# A nanobody against a large polyvalent protein associated domain

This site asks a binder to cover a partly nonpolar helix while accommodating the acidic loop beside it, whose carboxylates are costly to bury without polar partners. The target is a bacterial large polyvalent protein associated domain-containing protein, possibly just one domain of it.

Target: MKYTLKVIEPTPWSFTIEFDEDKAKHNGYDIQTLYDYTDRNVSRYGCVRIAQGTWKAADGKEVESQCLALSLLSRAGWVMRNIKSMTAFEDDCDEQVDYLDVLRRNNPERLYA

Starting nanobody: EVQLVESGGGLVQPGGSLRLSCAASGFTIRLSIMSWVRQAPGKGLEWIGRISSLGTTKYNPSLQSLVTISRDNSKNTLYLQMNSLRAEDTATYYCARQLTSKSPFDYWGQGTTVTVSS

Nothing here is measured in a lab: structures and outcomes alike are computed predictions. Numbering is sequential along each chain, with no antibody scheme. All changes are in the binder, and each candidate is compared with the reference, the best design so far.

Initially, binder R30 and L31 in CDR1 meet the target helix. CDR2 spans helix and loop, with binder L54 against target C67, L70 and E90. In CDR3, binder S101 hydrogen bonds to target D91.

## The helix face and the acidic loop

Candidate 1 models L to F at position 31, T to S at position 56 and T to L at position 100, which together appear to enhance predicted binding. The ring keeps leucine's contacts with target C67 and L68 and adds E64. Binder S56 stays against target V97 but loses the hydrogen bond to E90, while binder L100 settles against target D91. Elsewhere, a salt bridge from binder R50 to target E95 appears, and one from binder K58 to target D92 disappears. Broader packing may explain the gain, though no change is isolated. This becomes the reference.

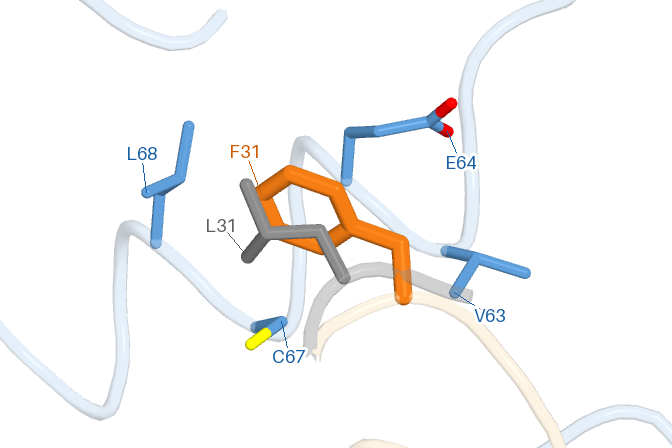
L to F at position 31, with the old side chain gray, the new one orange, and target V63, E64, C67 and L68 blue. Each close-up shows one of several predicted models, with close polar atoms joined by dashes; the text counts only contacts that most of the models share.

Candidate 2 evaluates R to I at position 30, L to S at position 100 and K to H at position 102, and is predicted to bind far more weakly than the reference. Isoleucine loses arginine's hydrogen bond to target S71 and most contact with C67. Serine trades packing for a hydrogen bond at target D91, and histidine stays peripheral. Removing a positive charge near target R75 apparently does not compensate.

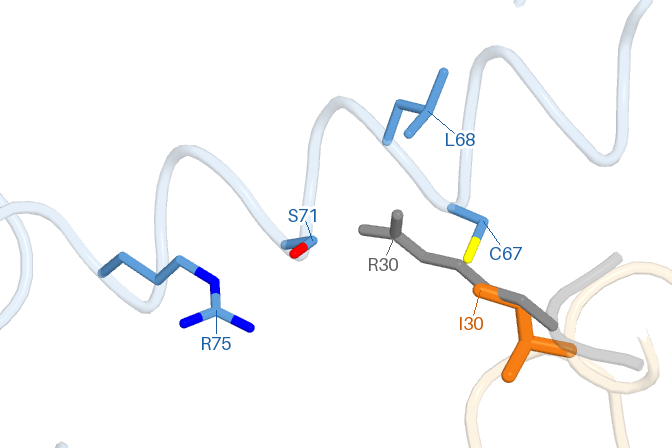
R to I at position 30, beside target C67, S71 and R75.

Candidate 3, with L to Q at position 54, L to T at position 100 and S to H at position 101 in place, plausibly binds much worse in the model. No reliable pose emerges. The reference suggests why: binder L54 occupies a partly nonpolar pocket including target C67, L70 and Y99, and binder S101 hydrogen bonds to target D91.

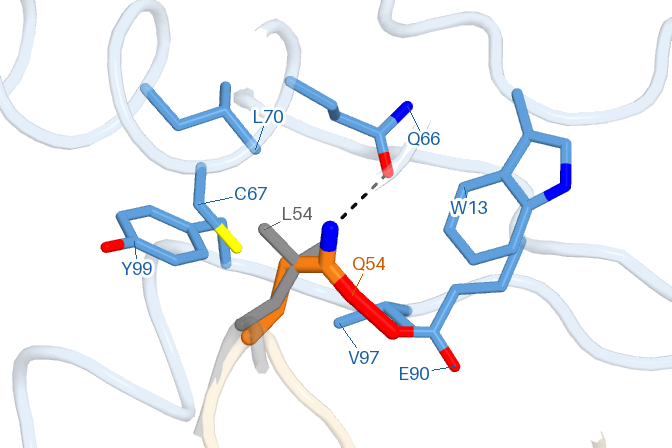
L to Q at position 54, among target C67, L70, E90 and Y99.

With R to I at position 30, F to L at position 31 and L to S at position 100, candidate 4's modeled complex seems far more loosely bound. Isoleucine has no stable contact, leucine merely grazes target V63, and serine only brushes target D91. CDR1's hold on the helix appears largely gone.

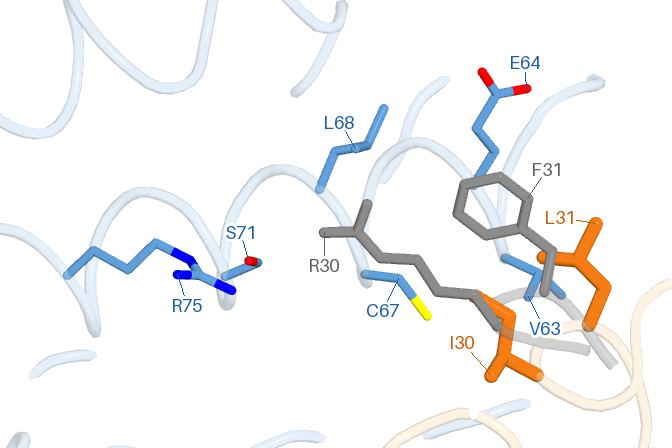
F to L at position 31 and R to I at position 30, beside target V63, C67 and S71.

## CDR2 and its neighbors

Candidate 5 models S to Y at position 52, L to D at position 54 and G to I at position 55, which appear to impair predicted binding severely. Its placement is uncertain. Aspartate would bring negative charge near target E90, which also loses its serine partner, and isoleucine may restrict the backbone where glycine allows flexibility.

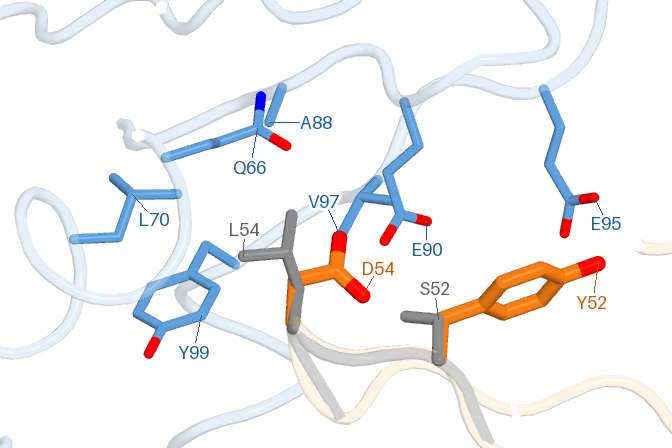
L to D at position 54 and S to Y at position 52, laid onto the reference pose near target L70, E90 and Y99.

Candidate 6 evaluates S to T at position 52, T to E at position 57 and L to K at position 99, and is predicted to bind more strongly than the reference. Binder T52 keeps the hydrogen bond to target E90 and adds packing against it. Binder E57 turns a glancing contact with target R105 into a salt bridge. Position 99 has no stable contact before or after, and binder F31 now also reaches target V63. The CDR2 contacts are a likely explanation, and all three changes carry forward in the new reference.

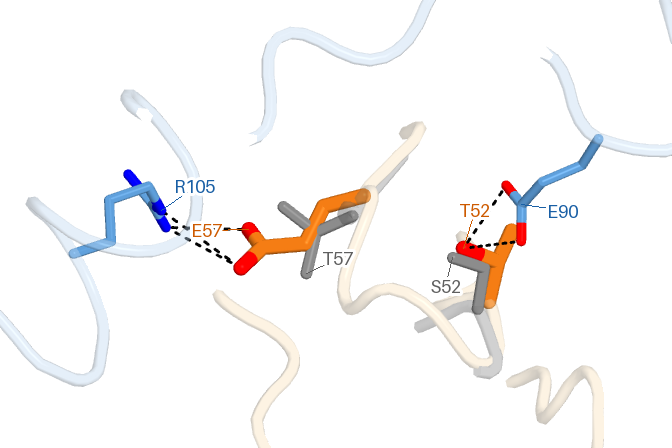
S to T at position 52 and T to E at position 57, with target E90 and R105.

Candidate 7, carrying R to L at position 30, S to T at position 56 and E to T at position 57, plausibly binds much worse in the model. Packing against target C67 and V97 survives, but the S71 hydrogen bond and R105 salt bridge do not. Binder S53 also loses its hydrogen bond to target E90. Packing alone seems insufficient here.

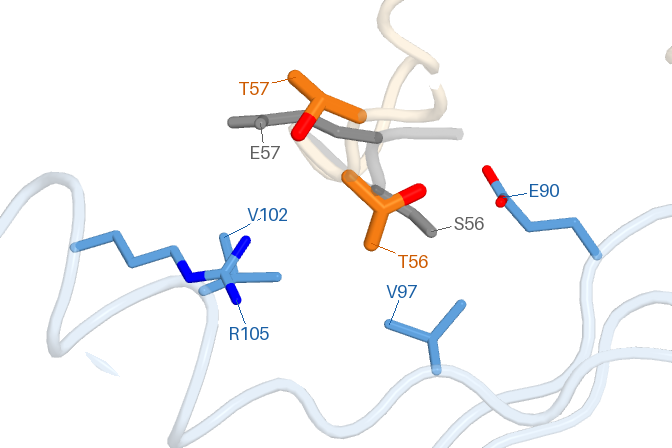
S to T at position 56 and E to T at position 57, near target V97 and R105.

With R to Y at position 30, S to H at position 53 and E to D at position 57, candidate 8's predicted complex seems more loosely bound. Tyrosine preserves the hydrogen bond to target S71, and aspartate the bridge to R105. Histidine exchanges serine's bond to target E90 for one to Q66 and packs more widely. However, binder F31 loses target V63 and binder L54 loses target C67, so the added bulk may displace its neighbors.

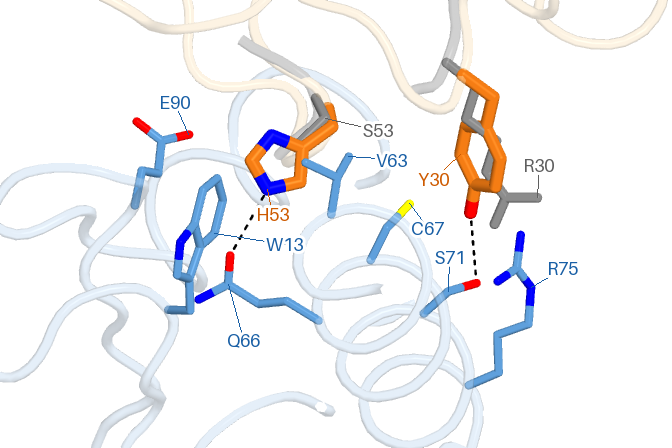
S to H at position 53 and R to Y at position 30, near target Q66, S71 and E90.

Candidate 9 models F to Y at position 31, L to I at position 54 and L to S at position 100, which appear to impair predicted binding. The ring loses target L68, isoleucine contacts target V97 in place of Y99, and serine scarcely reaches target D91. Even similar side chains may fit these surfaces differently.

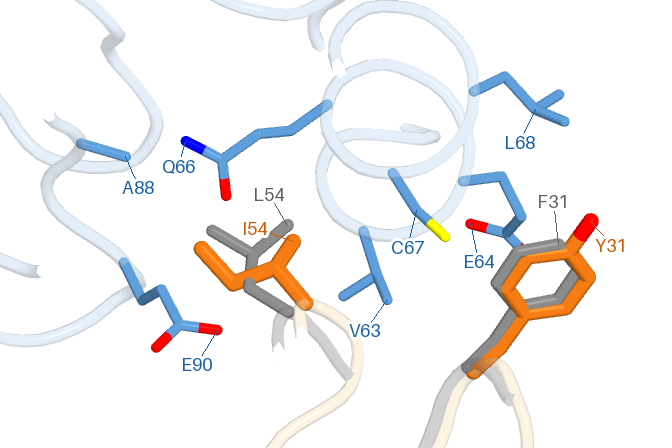
L to I at position 54 and F to Y at position 31, near target C67, L68 and E90.

Candidate 10 evaluates T to R at position 52, E to Y at position 57 and L to G at position 100, and is predicted to bind more weakly. Arginine replaces the hydrogen bond to target E90 with a salt bridge, but tyrosine only rests against target R105, without pairing its charge. Glycine gives up packing on target D91, and binder R30 slips off target C67. These losses may outweigh the new bridge.

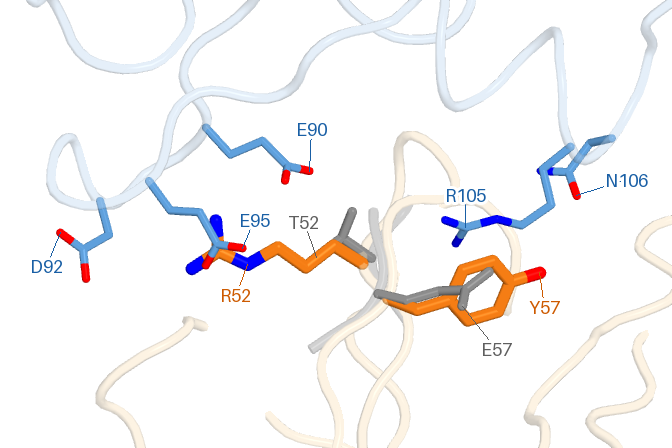
T to R at position 52 and E to Y at position 57, near target E90 and R105.

## CDR1 along the helix

Candidate 11, with R to S at position 30, L to S at position 100 and K to R at position 102 in place, plausibly binds much worse in the model. Binder R102 gains a salt bridge to target D92. The short serines, however, lose the bond to target S71 and most contact with C67 and D91, while binder F31 leaves target L68.

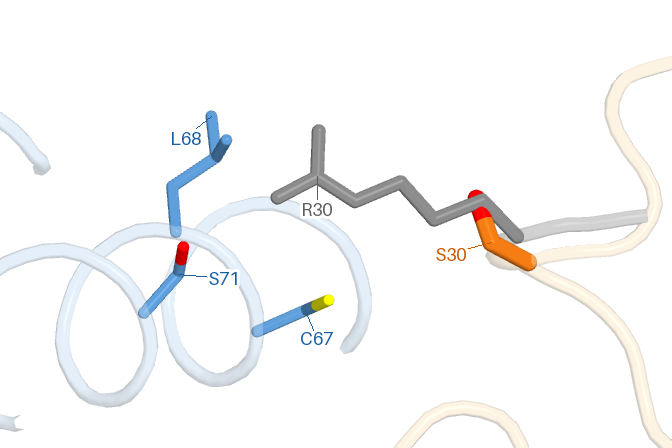
R to S at position 30, beside target C67, L68 and S71.

With I to L at position 29, R to S at position 30 and F to Y at position 31, candidate 12's modeled complex seems more loosely bound. Position 29 still makes no lasting contact. Serine loses the bond to target S71, tyrosine loses target L68, and binder L54's backbone replaces binder S53 in bonding to target E90. Reduced helix coverage is a plausible cause.

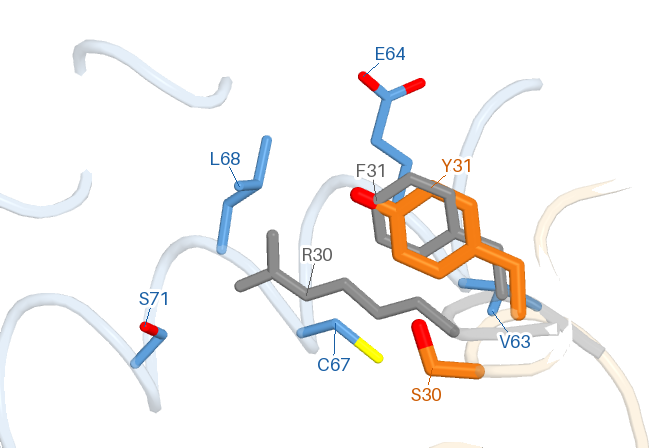
F to Y at position 31 and R to S at position 30, beside target C67, L68 and S71.

## The pocket beside target L70 and its rim

Candidate 13 models R to L at position 30, L to V at position 54 and L to N at position 100, which appear to impair predicted binding greatly. No dependable arrangement is found. Leucine's side chain cannot hydrogen bond to target S71, and valine may be too short for the pocket.

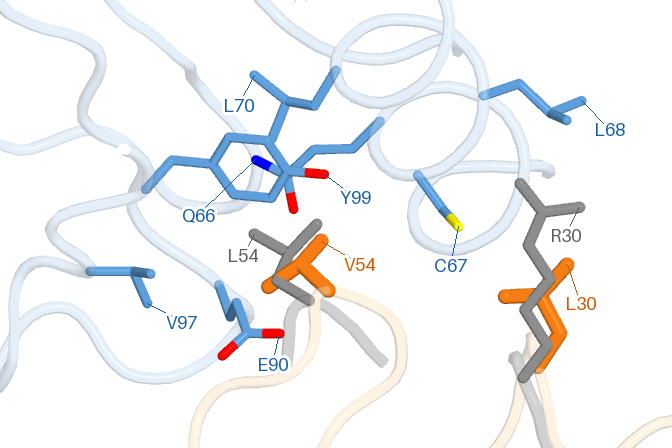
L to V at position 54 and R to L at position 30, near target C67, L70 and Y99.

Candidate 14 evaluates F to Y at position 31, S to Y at position 53 and L to H at position 54, and is predicted to bind far more weakly. Its contacts cannot be assigned reliably. Adjacent rings may crowd the space where serine bonds to target E90 and leucine meets target L70.

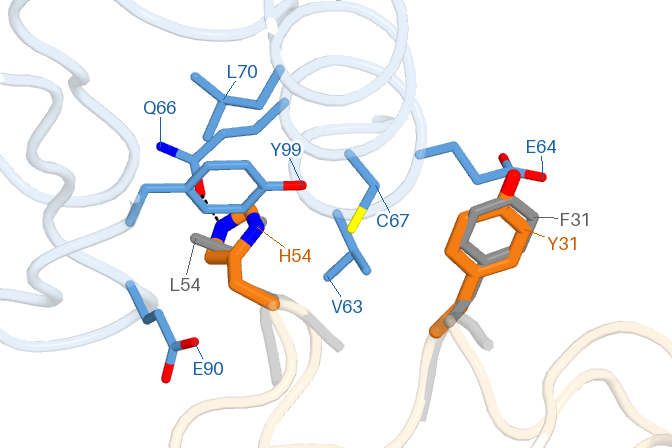
L to H at position 54 and F to Y at position 31, near target V63, L70 and E90.

Candidate 15, carrying R to M at position 30, L to R at position 54 and S to F at position 56, plausibly binds much worse in the model. The pose is unresolved. Arginine would put charge into leucine's pocket, phenylalanine might crowd target V97, and methionine lacks arginine's hydrogen bond donors for target S71.

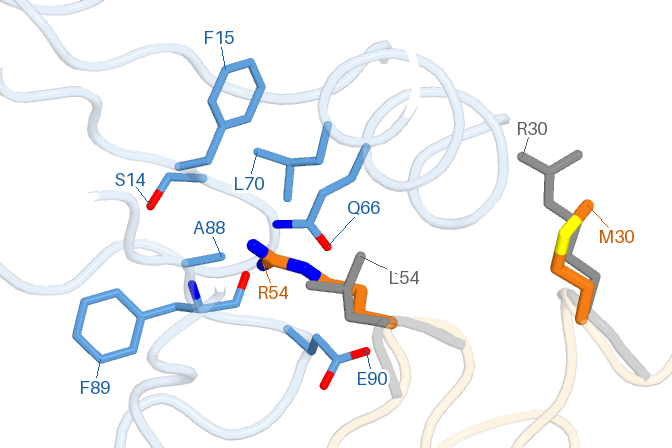
L to R at position 54 and R to M at position 30, laid onto the reference pose near target Q66, L70 and E90.

With F to M at position 31, T to Y at position 52 and L to I at position 54, candidate 16's predicted complex seems more loosely bound. Methionine loses target V63, tyrosine hydrogen bonds to target D91 instead of E90, and isoleucine retains leucine's partners. Binder S53 and S56 find new hydrogen bonds, so the contacts do not clearly explain the decline.

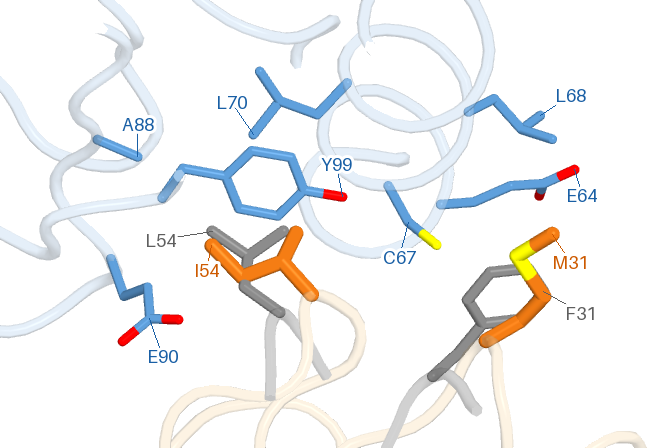
L to I at position 54 and F to M at position 31, near target C67, L68 and L70.

Candidate 17 models L to F at position 54, S to H at position 101 and K to Y at position 102, which appear to impair predicted binding sharply. Without a trustworthy pose, the reasons are tentative: phenylalanine may overfill the pocket, and histidine may disrupt serine's bonding to target D91.

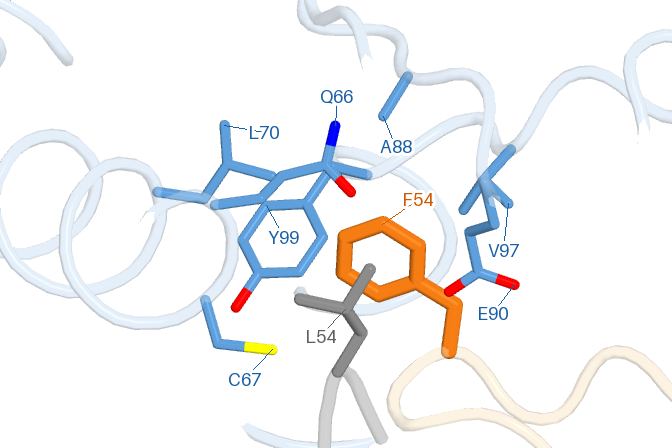
L to F at position 54, among target Q66, L70, E90 and Y99.

Candidate 18 evaluates T to G at position 52, L to E at position 54 and S to R at position 56, and is predicted to bind far more weakly. It has no well-defined placement. Glycine removes a hydroxyl partner of target E90, and glutamate could repel that same carboxylate.

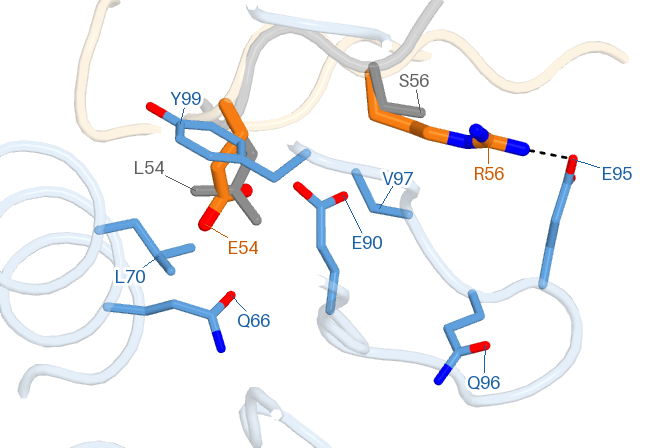
L to E at position 54 and S to R at position 56, near target L70, E90 and V97.

Candidate 19, with F to L at position 31, E to T at position 57 and L to S at position 100 in place, plausibly binds much worse in the model. Leucine loses target V63 and L68, threonine forfeits the bridge to target R105, and serine only skims target D91. Contact thins across every CDR.

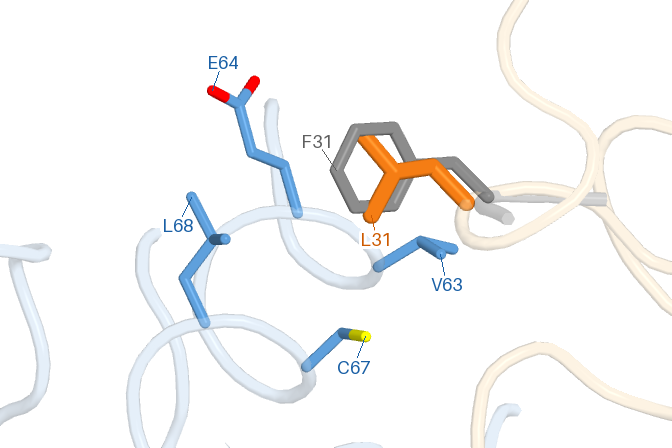
F to L at position 31, beside target V63, E64, C67 and L68.

## The whole interface

Candidate 6 is the best design, predicted to bind far better than the start, with moderate confidence in its interface. It carries F31, S56 and L100 from candidate 1, plus T52, E57 and K99.

Final nanobody: EVQLVESGGGLVQPGGSLRLSCAASGFTIRFSIMSWVRQAPGKGLEWIGRITSLGSEKYNPSLQSLVTISRDNSKNTLYLQMNSLRAEDTATYYCARQKLSKSPFDYWGQGTTVTVSS

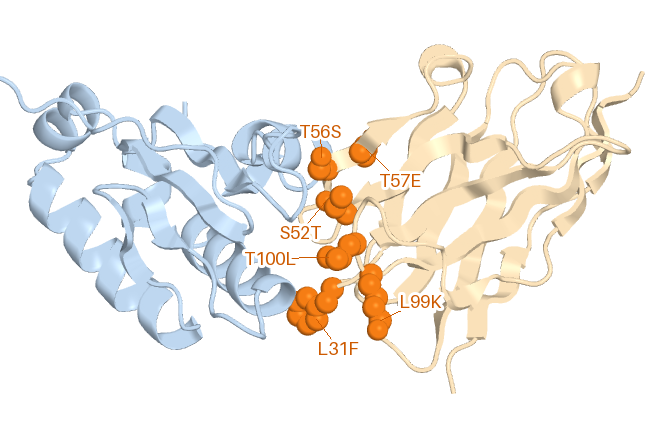
The final complex, with the target pale blue, the binder pale orange and side chains differing from the start as orange spheres.

Because changes always come in groups, each position's preference is an inference. Along the helix, the predictions favor binder R30, long and polar enough to reach target S71, and binder F31, whose ring spans target V63, E64, C67 and L68. In the pocket they favor binder L54. Every candidate replacing it fares worse, and only those with isoleucine keep a reliable pose.

Around that core, the predictions favor small hydroxyl side chains: binder T52 and S53 for target E90, binder S56 against target V97, and binder S101 for target D91, where binder L100 adds packing. Binder E57 and K58 supply opposite charges for target R105 and E95. The predictions disfavor charged, polar, aromatic or shorter residues at position 54, bulky ones at 52 and 53, short or aliphatic ones at 30, and new salt bridges gained at the expense of helix contact.